# A nanobody against the ribonuclease P protein component

The target was the ribonuclease P protein component from Gammaproteobacteria, possibly a single domain of it.

Target sequence: MCQGFSRDKRLLDAEQFKAVFDAPDSRANGRDVLLLARKNGLQAPRLGLVIGKKSVKLAVQRNRLKRLIRTAFRLNQSALAGLDIVVLARKGLAEQGNDEFTRQLESLWQRLLRKFK

Starting nanobody, numbered sequentially along the chain: QVQLQESGGGLVQPGGSLRLSCAASGFTDDDISMRWYRQAPGEEREFVAFIIWIIGITNYADSVKGRFTISRDNGKNTLYLQMNSLKPEDTAVYFCVAQDFDARRSWGQGTQVTVSS

In silico complex, binder last:
């Protein structure tokens, strides 16, 4: 039982998801993907993933995309510190290969962060 | 253009139940979250419930937690609000709200709920 220890401190809960959707401080719109960000008042970033069956039919592809996003998030966490970030997948995103999507993510992180300089 | 039509309102005794429906026409893959708001006479619109349409994550106002349940029917593009243990203070016009991929909101016309003996 994990009641005394949060296993996913870097993940958004439902209230935090709602806050980001209600009033994002920054957004970056990519090909078949949207990023939203809101200041969180912490020294650390948090991540929420919206990758559903309607947008990405195959579970293997949903898992692949989640891994790629989480890896990019971890590698950029110093730059993303203080932000709650939602990554939303649209239909077609699974058609991007790993290198293409990773390059898109790097561009999107930079665009998302530009608002906070 | 998303059009939203609420239904299921009416007069109910305290302690009773109602289920509101919100039928969406023109709803696309771009509509990513849905909300219920309510407005009593002479008051501002008040948040009631939130759902991320694609993945079913929900959030509620404290005043309705445990009594109200937001849900969806993906096959019919219909949003529901199940309202149990109704109180006179729940009397209001209830609105459904859709938010698209560009964070734009569309509002329904509302349905009246009156809780009175």
């Amino acid at each position: 039982m994990c009641q005394g220890f949060s296993r996913d401190k870097r993940l958004l809960d439902a209230e935090q998801f709602k806050a980001v959707f209600d009033a994002p401080d920054s957004r970056a719109n990519g090909r078949d993907v949207l990023l939203l960000a809101r200041k969180n008042g912490l020294q650390a970033p948090r991540l929420g993933l919206v990758i559903g069956k309607k947008s990405v039919k195959l579970a293997v592809q949903r898992n692949r995309l989640k891994r790629l996003i989480r890896t990019a998030f971890r590698l950029n966490q110093s730059a993303l510190a203080g932000l709650d970030i939602v990554v939303l997948a649209r239909k077609g995103l699974a058609e991007q290969g790993n290198d293409e999507f990773t390059r898109q993510l790097e561009s999107l992180w930079q665009r998302l962060l530009r608002k906070f300089k | 253009q998303v059009q939203l039509q609420e239904s299921g309102g009416g007069l109910v005794q305290p302690g009773g139940s109602l289920r509101l429906s919100c039928a969406a026409s023109g709803f696309t893959d771009d509509d990513i979250s849905m909300r219920w708001y309510r407005q009593a006479p002479g008051e501002e619109r008040e948040f009631v419930a939130f759902i991320i349409w694609i993945i079913g994550i929900t959030n509620y106002a404290d005043s309705v937690k445990g009594r109200f349940t937001i849900s969806r029917d993906n096959g019919k593009n219909t949003l529901y609000l199940q309202m149990n243990s109704l109180k006179p203070e729940d009397t209001a016009v209830y609105f459904c709200v859709a938010q698209d991929f560009d964070a734009r909101r569309s509002w329904g016309q509302g349905t009246q709920v009156t809780v009175s003996s």

The structures and binding outcomes described here were all computed, and none was measured.

## CDR3 and CDR1 at the target's strands

Round 1 tested D102Y, and predicted binding was essentially unchanged. In CDR3, Asp102 had formed a salt bridge with the target's Arg27, whereas tyrosine only brushed Arg27 and Asn29. The binder's Phe101 moved from the target's Leu88 and Arg90 to Arg27 and Leu36, and the binder's Asp29 lost its salt bridge with the target's Lys54. These shifts brought no net gain, so the starting design remained the parent.

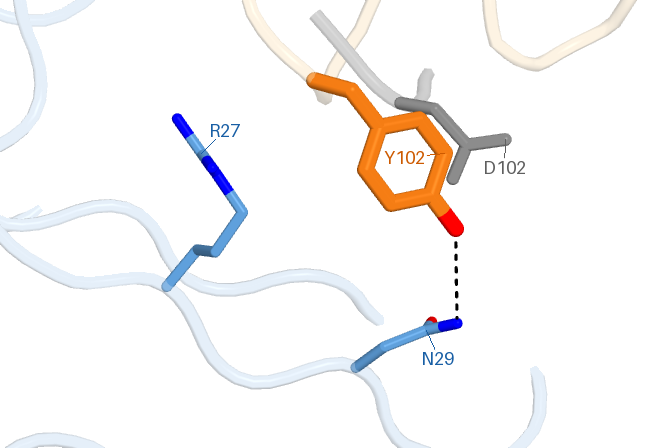
D102Y beside the target's Arg27 and Asn29, with the old side chain in gray, the new one in orange and target residues in blue. These views use one predicted model apiece and draw its polar contacts as dashes; the text counts only contacts that most of the models share.

In round 2, S33A+A103L came out far ahead in the prediction and became the parent. Position 33 in CDR1 rested against the target's Phe21 as either serine or alanine. In CDR3, Ala103 had made no lasting contact, but leucine reached the target's Pro24 and Leu36. Burying this nonpolar surface may have helped, as may removing a hydroxyl from beside an aromatic ring. Neither mutation was tested alone, so the gain belongs to the pair.

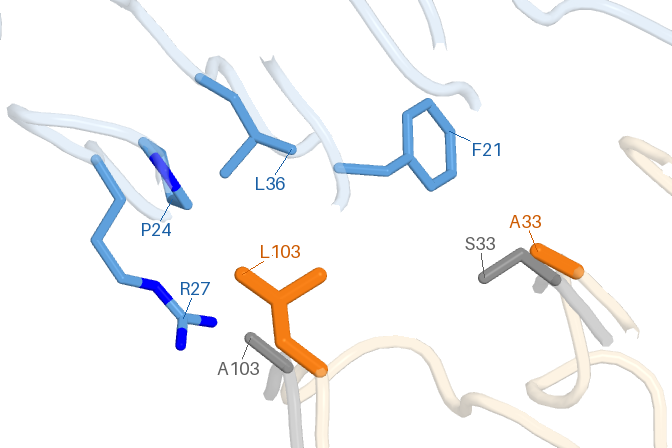
A103L and S33A with the target's Phe21, Pro24, Arg27 and Leu36.

D29S+D102N, in round 3, left the modelled interaction about as strong as before and was not kept. In CDR1, Asp29 had by then paired with the target's Lys91, and serine found no steady partner. Asn102 gave up the salt bridge to the target's Arg27 but preserved a backbone hydrogen bond to it. The binder's Asn59 also slipped off the target's Lys18. Both charge pairs seemed dispensable, perhaps because water competes well for such groups.

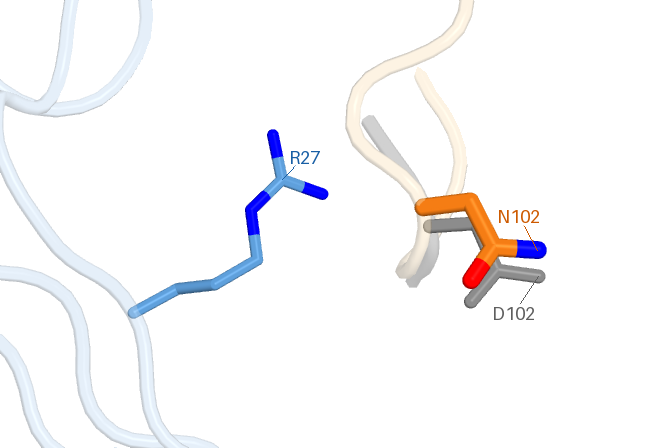
D102N next to the target's Arg27.

Round 4 introduced F101Y, which finished level with the parent in the prediction. Phe101 in CDR3 had lain against the target's Val33, Leu34, Leu88 and Arg90. Tyrosine kept all but Val33 and added a hydrogen bond to the backbone of the target's Ala89. A hydroxyl must shed water to make such a bond, which could have cancelled the benefit. Phenylalanine stayed.

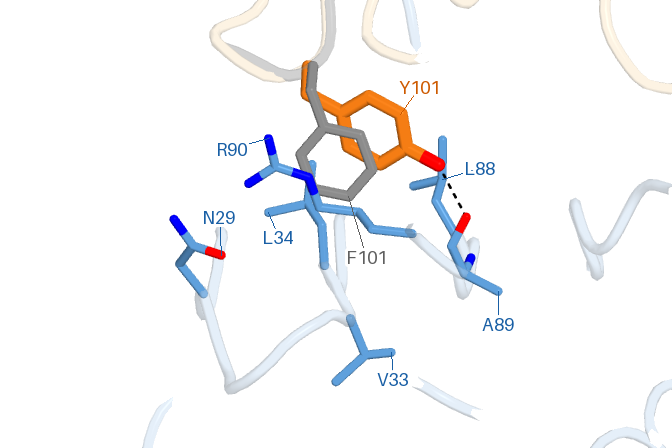
F101Y among the target's Val33, Leu34, Leu88, Ala89 and Arg90.

## Around the target's Asp22, Val50 and Arg90

With R35I+R105E in round 5, predicted binding was far weaker, and the pair was discarded. Arg35 in CDR1 and Arg105 in CDR3 had both formed salt bridges with Asp22 on the target's helix. The variant could not be placed reliably on the target. Removing both positive charges while bringing an acid near Asp22 plausibly turned attraction into repulsion, though this round could not separate the mutations.

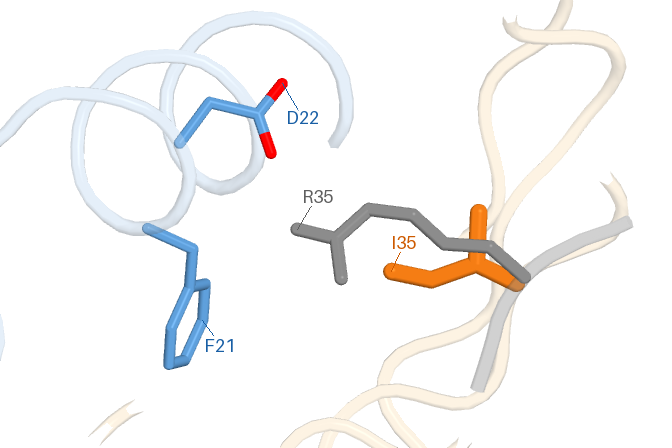
R35I with the target's Phe21 and Asp22.

Round 6 made the mutation I54A. The modelled interaction got stronger, and this design became the parent. Ile54 in CDR2 had packed against the target's Val50, while alanine only grazed Val50 and Gly52. The binder's Asn59 also lost touch with the target's Ala14. The contacts do not explain the gain, although a smaller side chain may have let the loop settle with less strain.

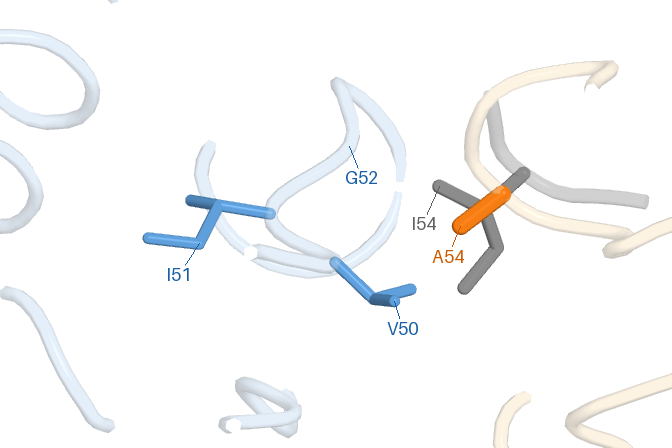
I54A near the target's Val50, Ile51 and Gly52.

R105Y followed in round 7 and made no real difference to predicted binding. Arg105's salt bridge with the target's Asp22 gave way to a glancing contact between tyrosine and the target's Phe21 and Asp22. The binder still had Arg35, which may have been enough to satisfy that acid. The parent was retained.

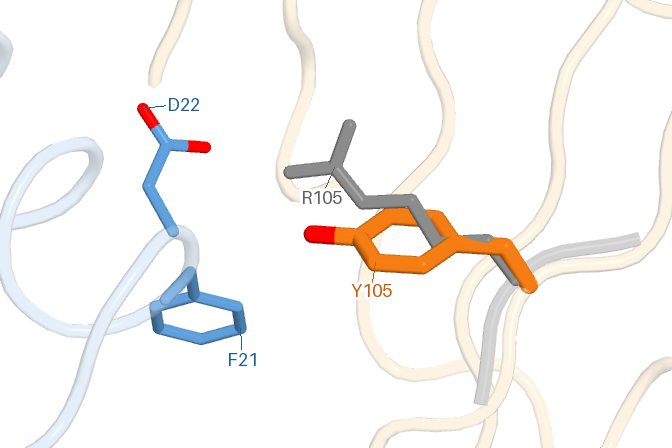
R105Y alongside the target's Phe21 and Asp22.

In round 8, F101D came out behind in the prediction and was dropped. The aromatic ring had covered the target's Leu34, Leu88 and Arg90, whereas aspartate made only a salt bridge with Arg90. The binder's Asp30 lost its own bridge to that arginine, and the binder's Asn59 left the target's Lys18. In effect, one acid replaced another at Arg90 while the leucines lost their cover, which probably accounted for the decline.

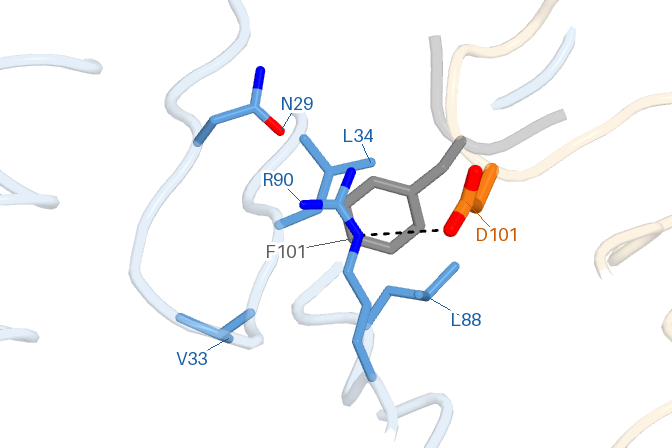
F101D with the target's Leu34, Leu88 and Arg90.

Round 9 returned to F101Y, now on the parent carrying Ala54, and the modelled interaction again held steady. Tyrosine matched phenylalanine's packing against the target's Leu34, Leu88 and Arg90 and once more bonded to the backbone of Ala89. Either ring appeared to suit the site, and the mutation was not adopted.

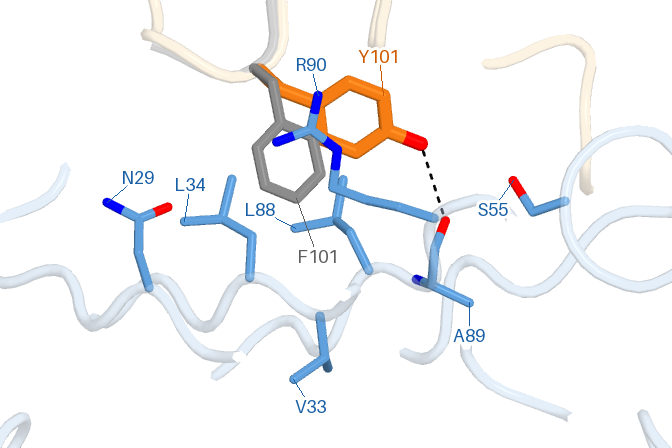
F101Y against the target's Leu34, Leu88, Ala89 and Arg90.

## CDR2 on the target's helix, and the Arg90 side

For F50L+Q99E in round 10, predicted binding was much weaker. Phe50 in CDR2 had spanned the target's Lys18 and Phe21, but leucine reached only Lys18. Gln99 in CDR3 had hydrogen-bonded to the backbone of Phe21, a residue that glutamate scarcely met. Unlike an amide, a charged carboxylate cannot donate a hydrogen bond to a backbone carbonyl. Both mutations loosened the hold on Phe21, so either could have been responsible, and neither was kept.

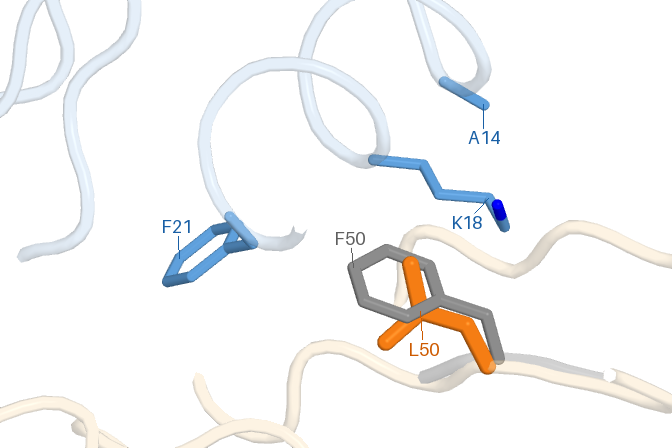
F50L facing the target's Ala14, Lys18 and Phe21.

Round 11 tried I52V, which came out neither ahead nor behind in the prediction. Ile52 in CDR2 had touched the target's Phe17, Phe21 and Val50. The shorter valine lost Phe17, but the binder's Phe50 picked it up. This hydrophobic cluster seemed able to rearrange around a missing methyl group. The parent kept its isoleucine.

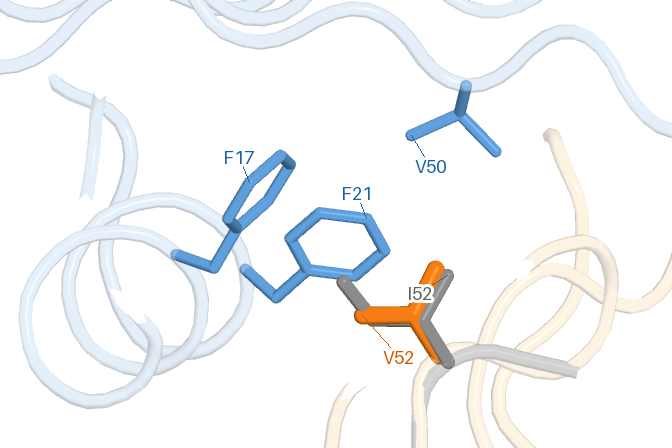
I52V among the target's Phe17, Phe21 and Val50.

The modelled interaction got much weaker with F101N+R105V in round 12, and the variant was set aside. Asn101 still touched the target's Arg90 but no longer reached Leu34 or Leu88. Val105 lost the salt bridge to the target's Asp22 and made no stable contact. Rounds 7 and 8 make the small polar residue at 101 the likelier cause, though valine at 105 may have added to the loss.

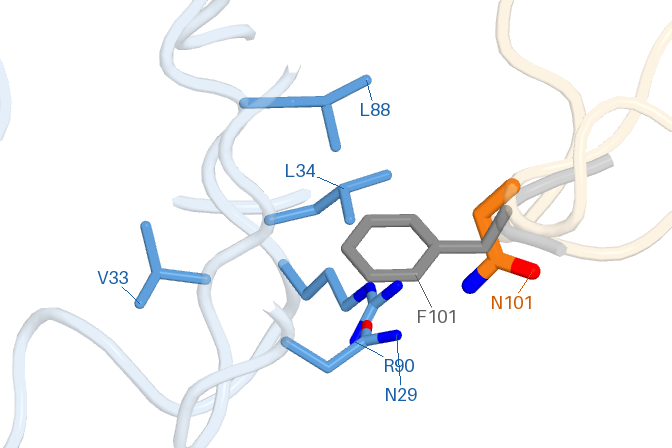
F101N with the target's Leu34, Leu88 and Arg90.

Round 13 tested F50E alone. It fell far behind the parent in the prediction and was not carried forward. With the ring that had lain on the target's Lys18 and Phe21 gone, no trustworthy bound arrangement emerged. Glutamate might look like a partner for Lys18, but this site seemed to need a broad nonpolar face, and burying a charge beside Phe21 would be costly.

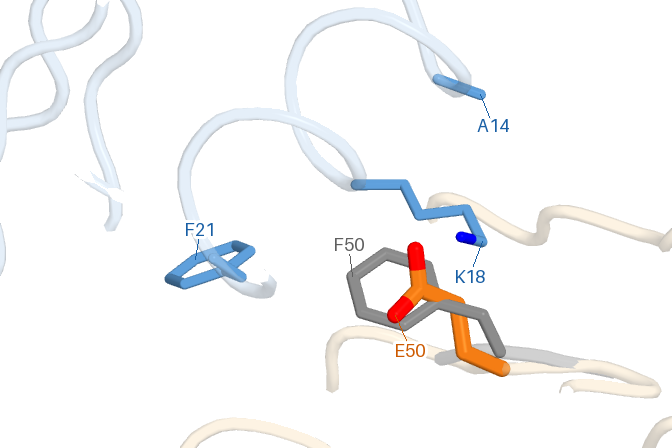
F50E near the target's Ala14, Lys18 and Phe21.

D30Q+F101M, in round 14, left predicted binding about where it was, and the parent stood. In CDR1, Asp30's salt bridge with the target's Arg90 shrank to a faint contact from glutamine. Met101 lost the target's Leu88 but still packed against Leu34 and Arg90, and it made a backbone hydrogen bond to Arg27. This suggested that position 101 needed nonpolar bulk more than aromaticity, and that the charge at 30 was not essential.

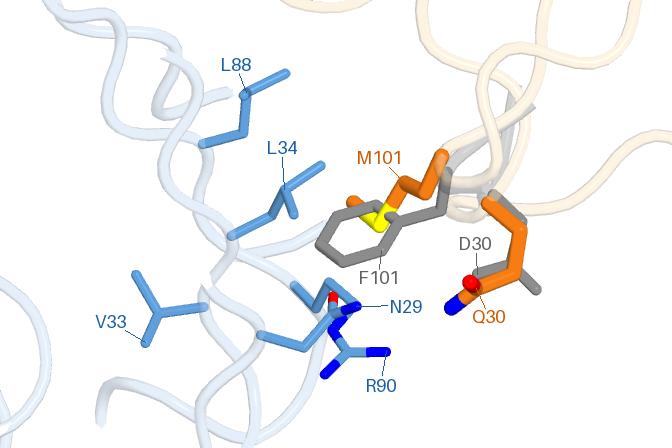
F101M and D30Q with the target's Leu34, Leu88 and Arg90.

Round 15 combined F50R+I55Y, and predicted binding was far weaker, so the parent stayed. Within CDR2, Phe50 had rested on the target's Lys18 and Phe21, and Ile55 on the target's Val50. The variant's position on the target was too uncertain for contacts to be assigned. Arginine would put a positive charge beside Lys18, and tyrosine might crowd Val50, but their separate effects remained unknown.

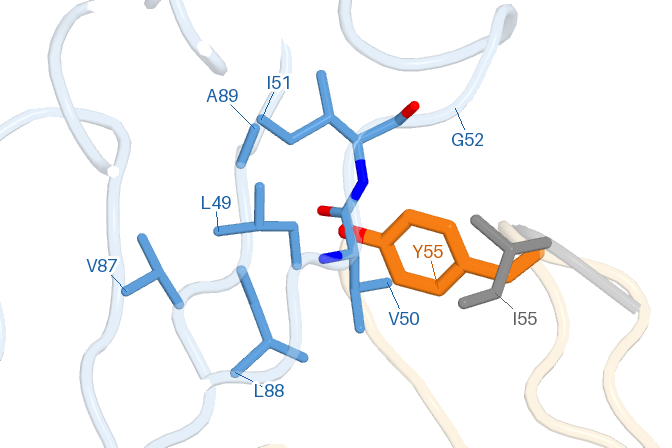
I55Y, with the variant laid onto the earlier design's pose, near the target's Leu49, Val50, Ile51 and Gly52.

In round 16, D30E+F50E also came out far behind in the prediction and was discarded. The parent's Asp30 had paired with the target's Arg90, and its Phe50 had covered Lys18 and Phe21. The variant yielded no dependable complex. F50E had done the same on its own, so little could be learned about the conservative change at 30.

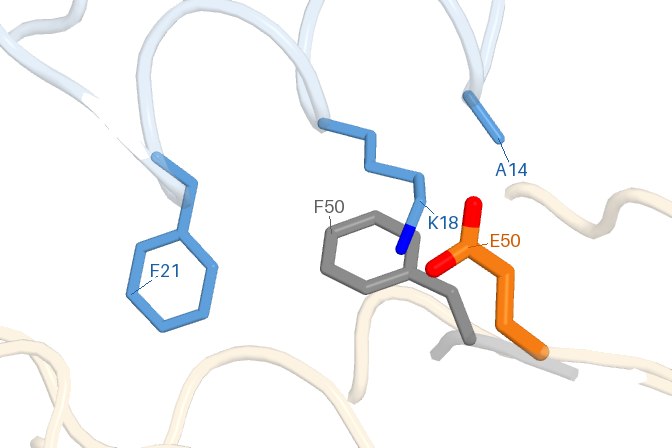
F50E with the target's Ala14, Lys18 and Phe21.

## Charged positions in CDR1 and CDR3

Round 17 took R35I by itself, and the modelled interaction got weaker. The salt bridge to the target's Asp22 disappeared, and isoleucine made no lasting contact. New packing of the binder's Asp29 against the target's Lys54, and of its Asn59 against the target's Ala14, did not compensate, so arginine was retained. Set beside round 7, this pointed to Arg35 as the more important partner of Asp22. The loss was milder than in round 5, consistent with Glu105 having done further harm there.

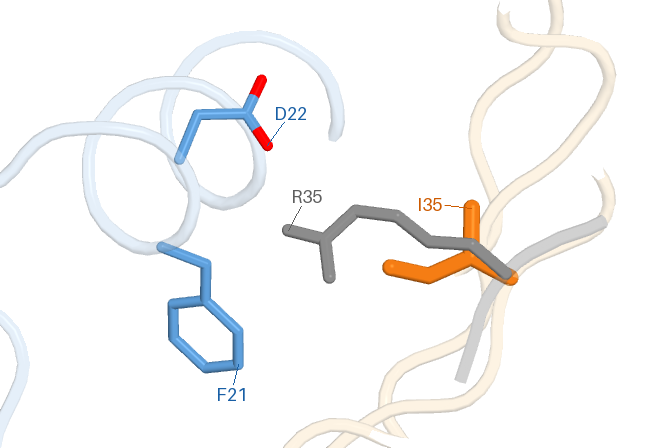
R35I beside the target's Phe21 and Asp22.

With D31I in round 18, predicted binding was stronger, and the variant became the parent. Neither aspartate nor isoleucine at this CDR1 position made steady contact with the target, and the binder's Leu103 lost its packing against the target's Pro24. The contacts therefore offer no explanation. An indirect effect on the loop's shape or charge is possible.

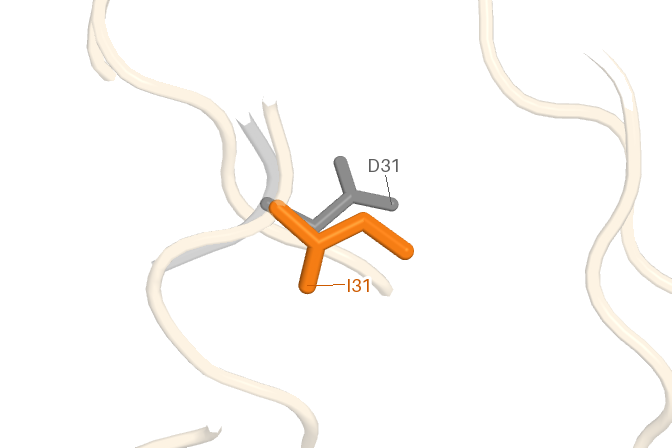
D31I, with no target residue close enough to be drawn.

Round 19 tested D102W, which tied with the parent in the prediction and was not kept. By then Asp102 held the target's Arg27 only through a backbone hydrogen bond. Tryptophan preserved that bond and added packing against the target's Arg90, to no evident benefit. As with tyrosine and asparagine earlier, the side chain at 102 seemed to matter little.

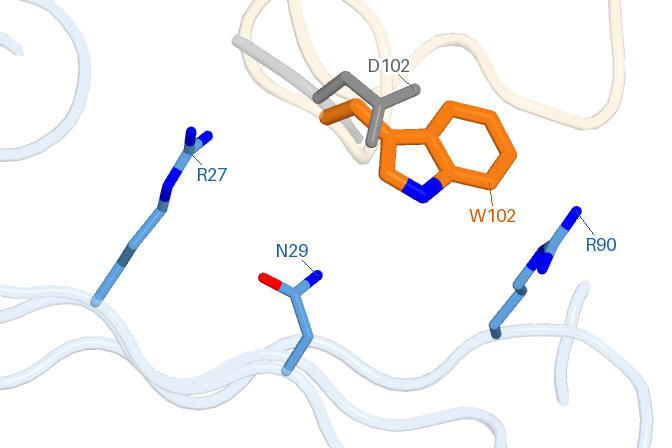
D102W with the target's Arg27, Asn29 and Arg90.

## The interface as a whole

The best design was the one from round 18, carrying D31I+S33A+I54A+A103L. Its predicted binding was far stronger than that of the starting nanobody, and its interface was modelled with confidence.

Final sequence: QVQLQESGGGLVQPGGSLRLSCAASGFTDDIIAMRWYRQAPGEEREFVAFIIWAIGITNYADSVKGRFTISRDNGKNTLYLQMNSLKPEDTAVYFCVAQDFDLRRSWGQGTQVTVSS

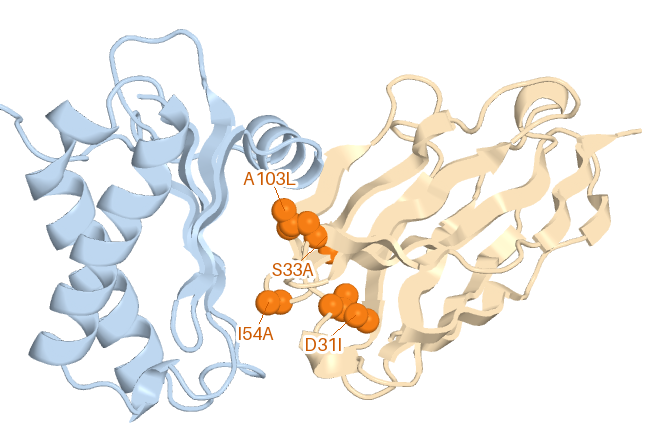
The whole final complex, with the target in pale blue, the binder in pale orange and the side chains that differ from the start as orange spheres.

The predictions favored a hydrophobic cover over the target's Phe17, Phe21 and Val50. The binder's Phe50 appeared central, since every variant replacing it fell far behind, although only glutamate was tested alone. Ile32, Ala33, Ile52, Ile55 and Ile57 completed that cover, with valine tolerated at 52, while the binder's Gln99 bonded to the backbone of Phe21. At the binder's position 54, alanine was preferred to isoleucine.

On the target's strands, the models favored a large, mostly nonpolar side chain at the binder's position 101, lying against the target's Leu34 and Arg90. Phenylalanine, tyrosine and, alongside D30Q, methionine all served. Leucine at 103, reaching the target's Leu36, was favored together with alanine at 33.

Among the charge pairs, the predictions most clearly favored keeping the binder's Arg35 opposite the target's Asp22. The binder's positions 29, 30, 102 and 105 each gave up a charge in some variant at little cost, and isoleucine was preferred to aspartate at 31 for no visible reason. The changes to avoid, by these predictions, were a charge at 50, a small polar residue at 101 and the loss of Arg35, especially together with an acid at 105.